Biochemist: The target is a Paraburkholderia gamma-glutamylcyclotransferase: MTLTTRPDHFLYFAYGSNMCVGRLSAPERAPSTAVICSAYVAGRRLTFDKTSKDGSAKCDCEYTGNATDRVYGVVFEIHGSDKAALDRAEGKGYGYDALDIEVTAPTGPAVMLTYIATNKKAGLRPYDWYKQHVLDGASAANLPGDYISMIAAVESIPDSDDVRSARENAIRC

The starting binder is a nanobody: QLQLVESGGGLVQAGGSMRLSCAASRNIRRYVMGWHRQAPGKQRELVAKIEFRAIEYADSVKGRFTISRDNTKNTVYLQMNSLKVEDTAVYYCAASKPFREKPYWGQGTQVTVSS

The predicted pose of the binder on its target:
């Protein structure tokens, strides 16, 4: 209700590496990206156990039903022409599903697009560059310090693909 | 320590307009900025708040007041149009990090709307 969009735009709640604006706004993802606000989803917790093609873990916004659990993130406005590319980058239908979720922003509640994992595996670890994008995005949004500390404590591993690692590490959030 | 200084208050006739300013001592880009007001004998109430492009107004001012900000000047504005006697109050600027309960407050500026 309190969040409005420009014509032909949609709102998107990012809670993982897409909180890094430099990554999300890349030409192959969603170059129309504009930051709207911070937000959280209640009754869910952040996990690093969504499977991916590269063998590492990605974030999920896991349902817990516990009212004190929260996943913090960033709300973006994105032009509808970028939706297909965003879906492809998120692997919609192949490990994530797109759905609408209610978020709570400092300015009030709103319903918007997010991606929820459909394929998870215990014991996976994120690559160092992925975790850093999540940390940098969370820091840039001034998310709670204890939440950022929790992310920092997650064990991560180096990415043996030197080209990908260099590319991802060069992204500015 | 973030310091906030309001200006622009004063006396105005009902139906008139006034713009309040709030200058911050450091970068406000990532803060939730807001205006609150307190009339004599009443509790302090939210008027408007803004984070990036997200804005909320109290129902009593919706359509008449506009909050905006200029991050290059670290300043937040409240444009008040179609003023009513009921808008008479001390107006306070507030700033907080997202999801923090204790904001930084300015000293306030008096707005008096005469009939």
């Amino acid at each position: 209700m309190t969040l409005t969009t420009r014509p032909d735009h949609f709102l998107y709640f990012a809670y993982g590496s897409n909180m890094c604006v430099g990554r999300l706004s890349a030409p192959e993802r969603a170059p129309s990206t504009a930051v709207i606000c911070s937000a959280y989803v209640a009754g869910r917790r952040l996990t690093f156990d969504k499977t991916s093609k590269d063998g590492s873990a990605k974030c999920d916004c896991e349902y817990t039903g516990n009212a004190t659990d929260r996943v913090y993130g960033v709300v973006f406005e994105i032009h509808g022409s970028d939706k297909a590319a965003l879906d492809r980058a998120e692997g919609k239908g192949y490990g994530y599903d797109a759905l609408d979720i209610e978020v709570t922003a400092p300015t009030g509640p709103a319903v918007m697009l997010t991606y929820i994992a459909t394929n998870k595996k215990a014991g996976l670890r994120p690559y160092d560059w992925y975790k850093q994008h999540v940390l940098d995005g969370a820091s840039a949004a001034n998310l709670p310090g204890d939440y950022i500390s929790m992310i920092a404590a997650v064990e991560s591993i180096p990415d043996s693909d030197d080209v990908r690692s260099a590319r991802e590490n060069a992204i500015r959030c | 320590q973030l310091q906030l200084v309001e200006s622009g208050g004063g006396l105005v006739q009902a139906g008139g307009s006034m713009r309040l300013s709030c200058a911050a001592s450091r970068n406000i880009r990532r803060y939730v900025m807001g205006w609150h007001r307190q009339a004599p004998g009443k509790q302090r109430e939210l008027v408007a708040k803004i984070e990036f492009r997200a804005i909320e107004y109290a129902d009593s001012v919706k359509g008449r007041f506009t909050i905006s900000r200029d991050n290059t000047k670290n300043t937040v504005y409240l444009q008040m149009n179609s003023l009513k006697v009921e808008d008479t109050a001390v107006y306070y600027c507030a700033a907080s990090k997202p999801f923090r309960e204790k904001p930084y407050w300015g000293q306030g500026t008096q707005v008096t709307v005469s009939s």

Where do they meet?

Structural biologist: The nanobody's CDR loops cover the target strand around Ile36, Cys37 and Ser38, plus nearby Pro106, Thr107 and Asn142. Numbering is sequential, with no antibody scheme. All structures and outcomes here are predictions, unchecked by experiment.

Biochemist: Binder Glu51 hydrogen-bonds to target Ser38, through both its backbone and side chain, while Ile55 grazes target Thr2 and Thr107. Assume E51M/I55T is introduced. Does binding drop?

Structural biologist: Yes, it's predicted to drop sharply. No reliable pose emerges, perhaps because methionine cannot replace those hydrogen bonds.

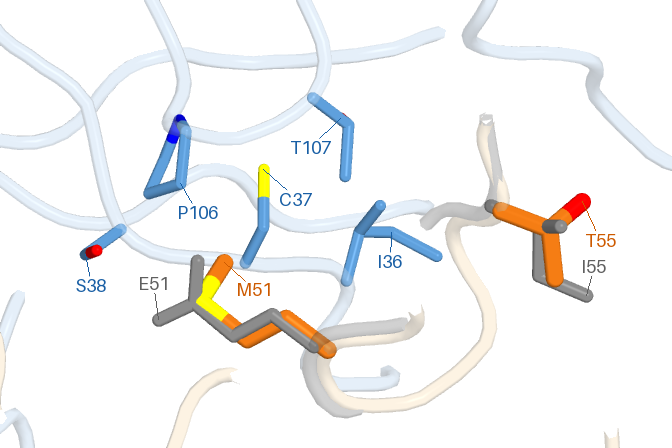
E51M/I55T laid onto the earlier pose, old side chains gray and new orange, with target Ile36 to Ser38, Pro106 and Thr107 blue. Here and below, any dashes link polar atoms that lie close in one sampled model; some don't hold up in repeat predictions, and the text doesn't count them.

Biochemist: Binder Val32 rests against target Pro106. Does V32T/E51Q bind more tightly or more loosely?

Structural biologist: Far more loosely, in the prediction, with no dependable placement. Removing the charge or putting a hydroxyl beside the proline could be responsible.

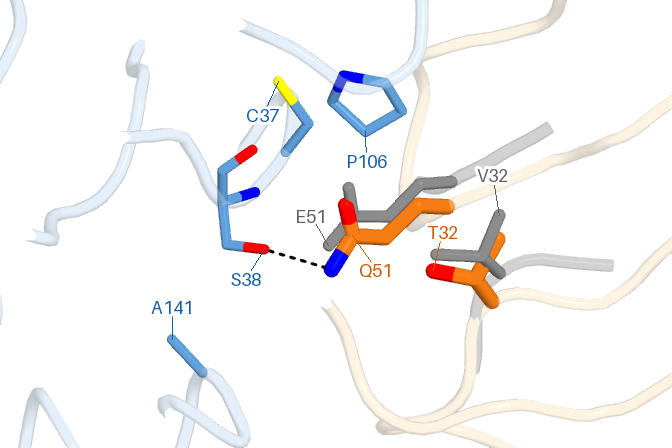
V32T/E51Q with target Cys37, Ser38 and Pro106.

Biochemist: Would you expect V32M/I55T, which leaves Glu51 alone, to loosen the hold?

Structural biologist: Yes, the modelled hold loosens greatly. The pose is uncertain, so contacts cannot explain why.

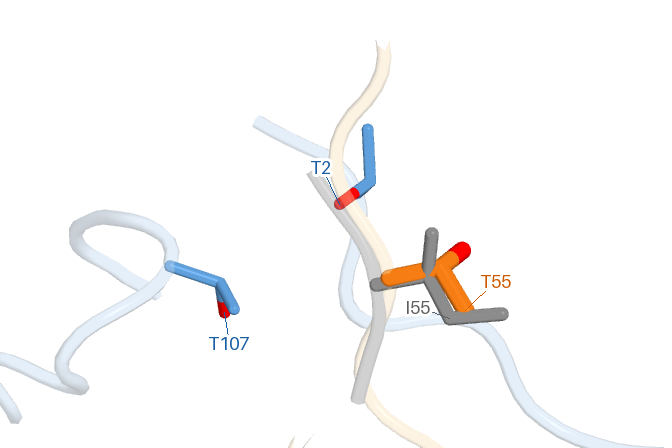
I55T with target Thr2 and Thr107.

Biochemist: Binder Phe99 nestles among target Ser38, Ala39, Tyr40, Tyr72, Ala105 and Pro106. Is binding impaired by E51M/F99Y?

Structural biologist: Yes, predicted binding is badly impaired, without a settled pose. Tyrosine's hydroxyl may suit that largely nonpolar patch poorly, but E51M could account for everything.

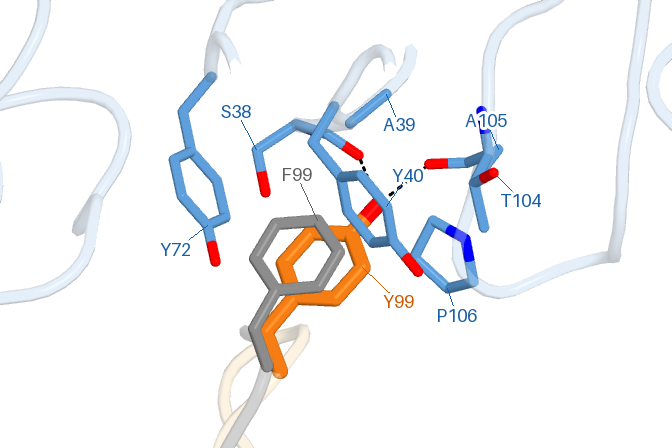
F99Y with target Tyr40, Tyr72 and Pro106.

Biochemist: Binder Arg53 forms a salt bridge with target Glu77, lies near Arg6 and pairs backbones with Ile36. Binder Glu56 touches target Thr107. Would ordering R53E/E56S give me a better binder?

Structural biologist: No, a much worse one is predicted, with no convincing pose. The reversed charge might repel target Glu77.

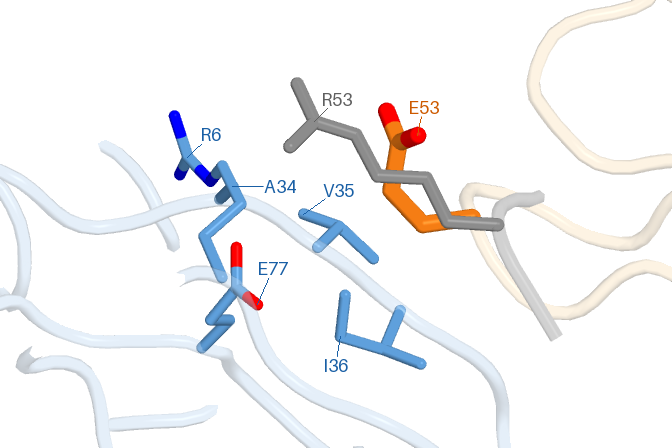
R53E with target Arg6, Ile36 and Glu77.

Biochemist: In CDR1, Arg30 touches and hydrogen-bonds to target Ala140 and Asn142. Assume R30N/E56Y is introduced. Does binding drop?

Structural biologist: No, it's predicted to rise greatly, making this the working design. Asn30 adds a hydrogen bond to target Asn142, and Tyr56 lies against target Met1 as well as Thr107. Either the short polar group or the broad ring could supply the gain.

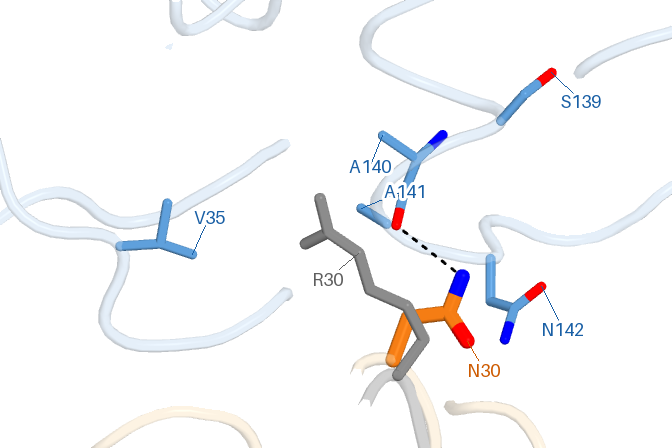
R30N with target Ala140 and Asn142.

Biochemist: E51L/Y56V replaces that ring and the partner of target Ser38. Tighter or looser?

Structural biologist: Much looser, as computed, and the pose is unresolved. Leucine's side chain cannot hydrogen-bond, and valine probably covers less surface.

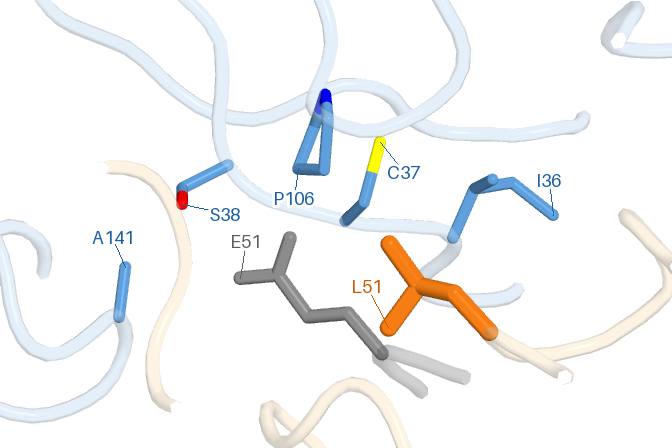
E51L with target Cys37, Ser38 and Pro106.

Biochemist: Binder Phe52 covers target Val35, Ile36 and Cys37. Would you expect E51S/F52M to loosen the hold?

Structural biologist: Yes, the predicted hold loosens considerably. Ser51 touches only target Pro106, apparently too short to reach Ser38. Met52 lacks the contact with target Ile36, and binder Ala54 loses its backbone bond to that residue.

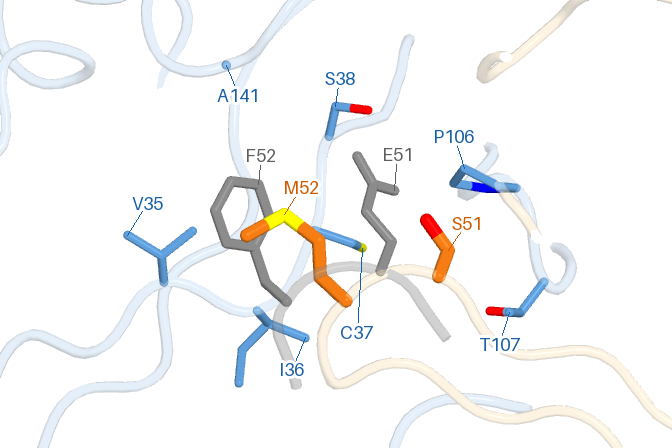
E51S/F52M with target Val35 to Ser38 and Pro106.

Biochemist: Is binding impaired by E51N/Y56F, which keeps a polar group for target Ser38 and a ring for Met1?

Structural biologist: Yes, severely in the prediction, leaving no trustworthy pose. Asparagine, shorter and neutral, may be a poor substitute for glutamate.

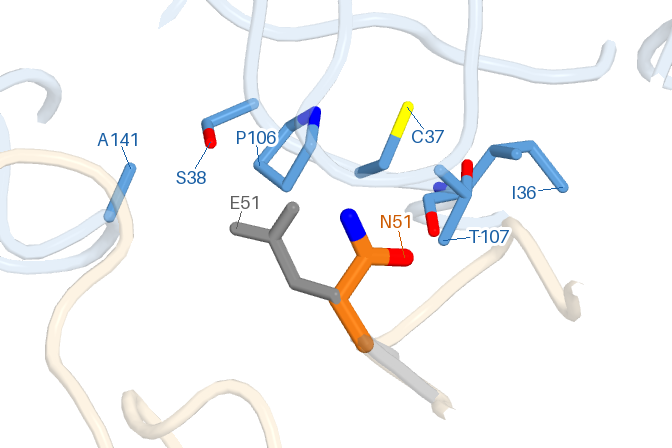
E51N laid onto the earlier pose, with target Cys37, Ser38 and Pro106.

Biochemist: Binder Arg53 now leans on target Ala34 and Ile36. Would ordering R53G/Y56I improve on the working design?

Structural biologist: No, expect a far worse binder, with no clear placement. Glycine may make CDR2 too flexible for backbone pairing, although the tyrosine ring goes too.

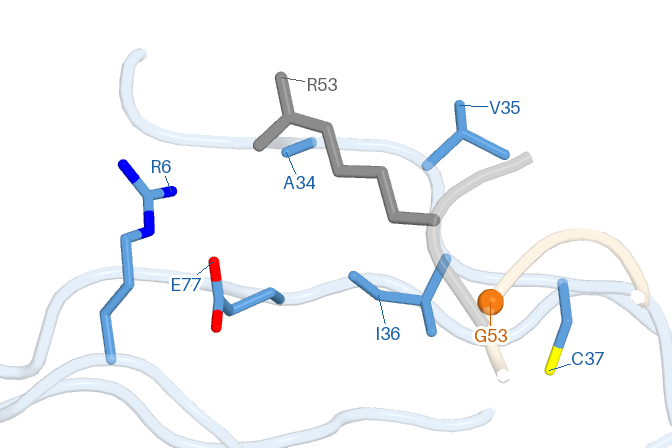
R53G laid onto the earlier pose, with target Arg6, Ala34 and Ile36.

Biochemist: Binder Asn30 bonds to target Ala140 and Asn142, whereas binder Lys102 has no lasting contact. Assume N30T/K102E is introduced. Does binding drop?

Structural biologist: No, it's predicted to rise, and both mutations carry forward. Thr30 still touches and hydrogen-bonds to target Asn142 but gives up the other bonds, so the contacts don't explain the gain.

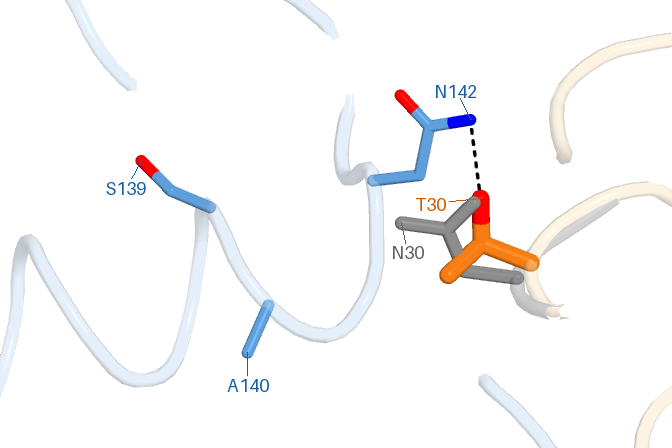
N30T with target Ser139, Ala140 and Asn142.

Biochemist: Binder Ile55 skims target Thr107, while binder Arg100 bonds to the backbone of target Asn142 and touches Pro144. Is I55T/R100S tighter or looser?

Structural biologist: Tighter, by prediction, and it becomes the working design. Thr55 only brushes target Met1 and Thr107, and Ser100 has no stable contact, leaving the cause unclear. Evidently I55T is tolerated here, despite appearing in earlier losing pairs.

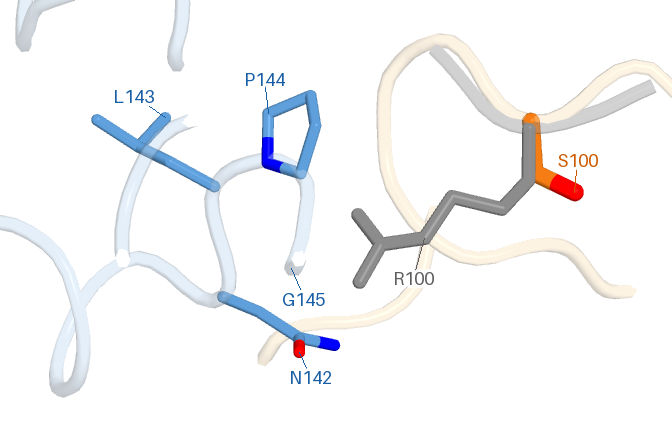
R100S with target Asn142 and Pro144.

Biochemist: Binder Ala54 sits against target Ile36, Cys37 and Thr107. Would you expect A54Y/T55I to loosen the hold?

Structural biologist: Yes, the computed hold is far looser. Tyr54 keeps the backbone bond and reaches target Leu3 and Pro106, but binder Val32 and Glu51 lose that proline. The bulky ring may displace its neighbours.

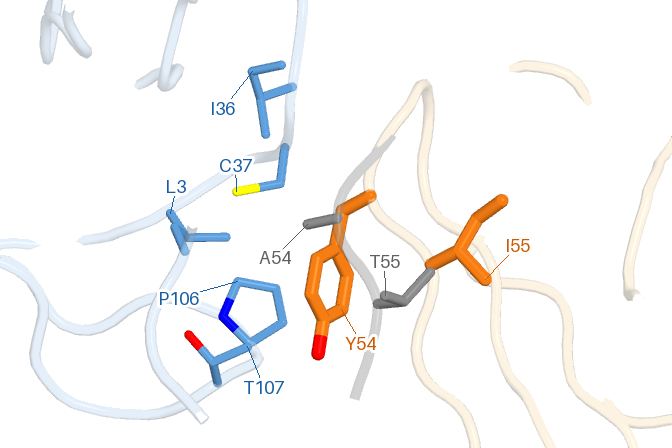
A54Y/T55I with target Leu3, Ile36, Pro106 and Thr107.

Biochemist: In CDR3, Lys97 touches target Asn142, and Phe99's patch now includes target Pro144. Is binding impaired by K97I/F99M?

Structural biologist: Yes, heavily, according to the prediction, and no firm pose remains. Flexible methionine may fill that patch less well than a flat ring, though the mutations aren't separated.

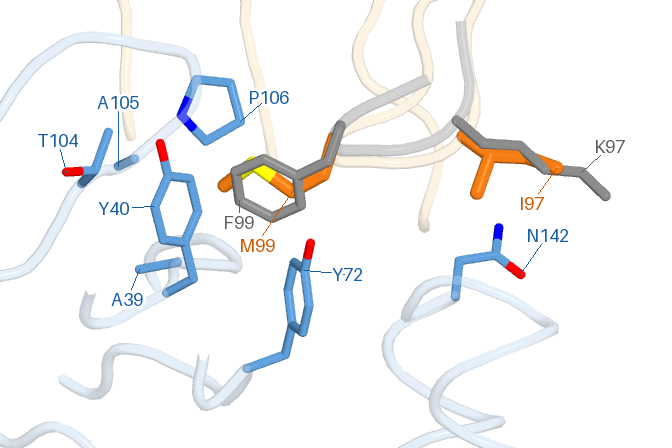
K97I/F99M with target Tyr40, Tyr72, Pro106 and Asn142.

Biochemist: Back at the binder residues facing target Val35 to Ser38, would ordering E51Y/F52M give me a better binder?

Structural biologist: No, a worse one is predicted. Tyr51 hydrogen-bonds to the side chain of target Ser38 but not its backbone, and Met52 touches only target Cys37. Binder Ala54 also loses its backbone bond, suggesting a poorer fit along the strand.

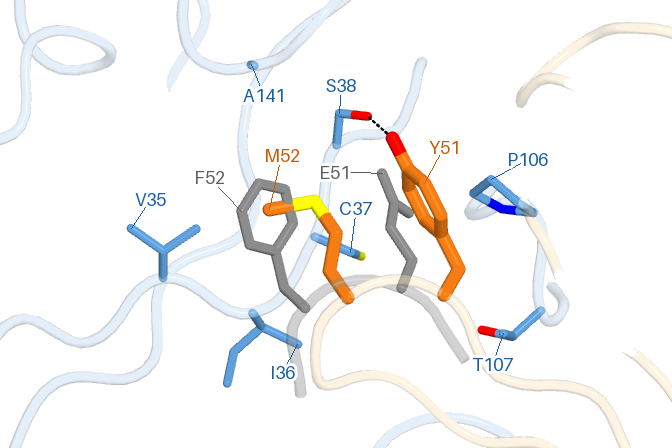
E51Y/F52M with target Val35 to Ser38 and Pro106.

Biochemist: Assume E51M/K97E is introduced, changing partners of target Ser38 and Asn142. Does binding drop?

Structural biologist: Yes, it's predicted to drop steeply. Met51 touches target Cys37 and Pro106 without bonding to Ser38, and Glu97 makes no persistent contact. Packing alone seems insufficient at binder position 51.

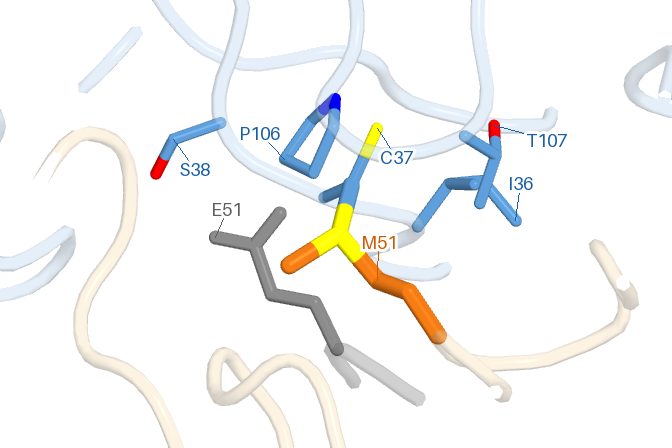
E51M with target Cys37, Ser38 and Pro106.

Biochemist: Binder Arg29 just grazes target Ala140, and binder Phe52 still spans target Val35 to Cys37. Would you expect R29S/F52L to loosen the hold?

Structural biologist: Yes, the modelled hold loosens. Ser29 has no regular contact, Leu52 misses target Val35, and binder Ala54 again loses its backbone bond. The phenyl ring may help seat CDR2.

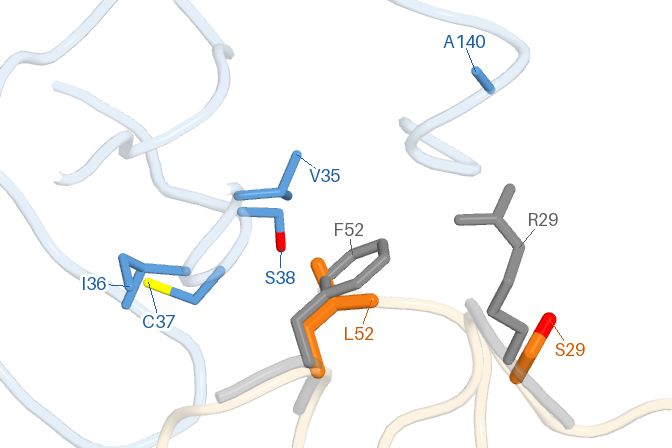
R29S/F52L with target Val35, Ile36, Cys37 and Ala140.

Biochemist: Is binding impaired by T30I/F99W, at the hydrogen bond to target Asn142 and the patch around Tyr40?

Structural biologist: Yes, predicted binding suffers greatly, with no credible pose. Isoleucine lacks threonine's hydroxyl, and tryptophan may be too large; either could matter.

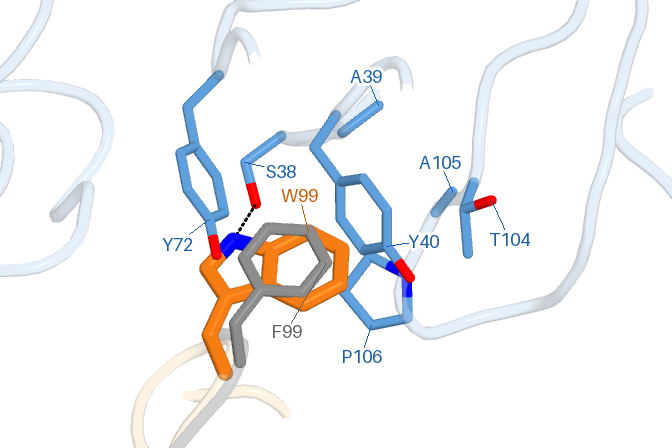
F99W with target Tyr40, Tyr72 and Pro106.

Biochemist: Which variant is best overall?

Structural biologist: The one carrying R30T/I55T/E56Y/R100S/K102E, predicted to bind far better than the start, with a confidently modelled interface: QLQLVESGGGLVQAGGSMRLSCAASRNIRTYVMGWHRQAPGKQRELVAKIEFRATYYADSVKGRFTISRDNTKNTVYLQMNSLKVEDTAVYYCAASKPFSEEPYWGQGTQVTVSS

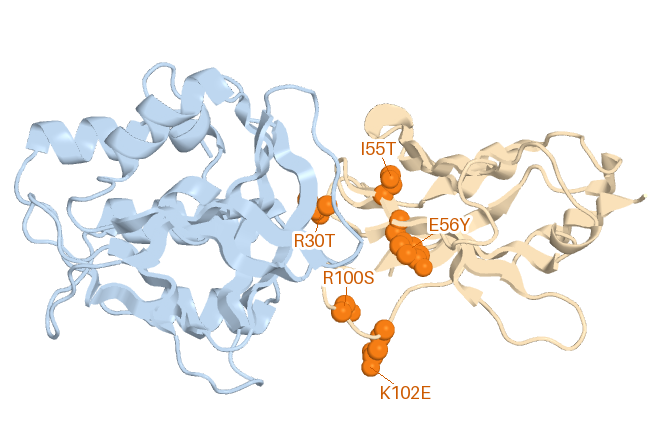
The final complex, target pale blue and binder pale orange, with side chains that differ from the start as orange spheres.

Biochemist: So what does this target want from a binder?

Structural biologist: The predictions favor a CDR2 fitted closely along the target strand. That means glutamate at 51 to hydrogen-bond to target Ser38, phenylalanine at 52 to cover target Val35 to Cys37, and Arg53 and a small Ala54 pairing backbones with target Ile36. In CDR3, they favor phenylalanine at 99 against target Tyr40, Tyr72 and Pro106. At the edges, they prefer a short polar side chain at 30 for target Asn142 and tyrosine at 56 for target Met1 and Thr107.

They argue against replacing binder Glu51, Phe52 or Phe99, even with similar residues, against glutamate or glycine at 53, and against bulk at 54. Because the mutations come in pairs, each preference for a single position remains an inference.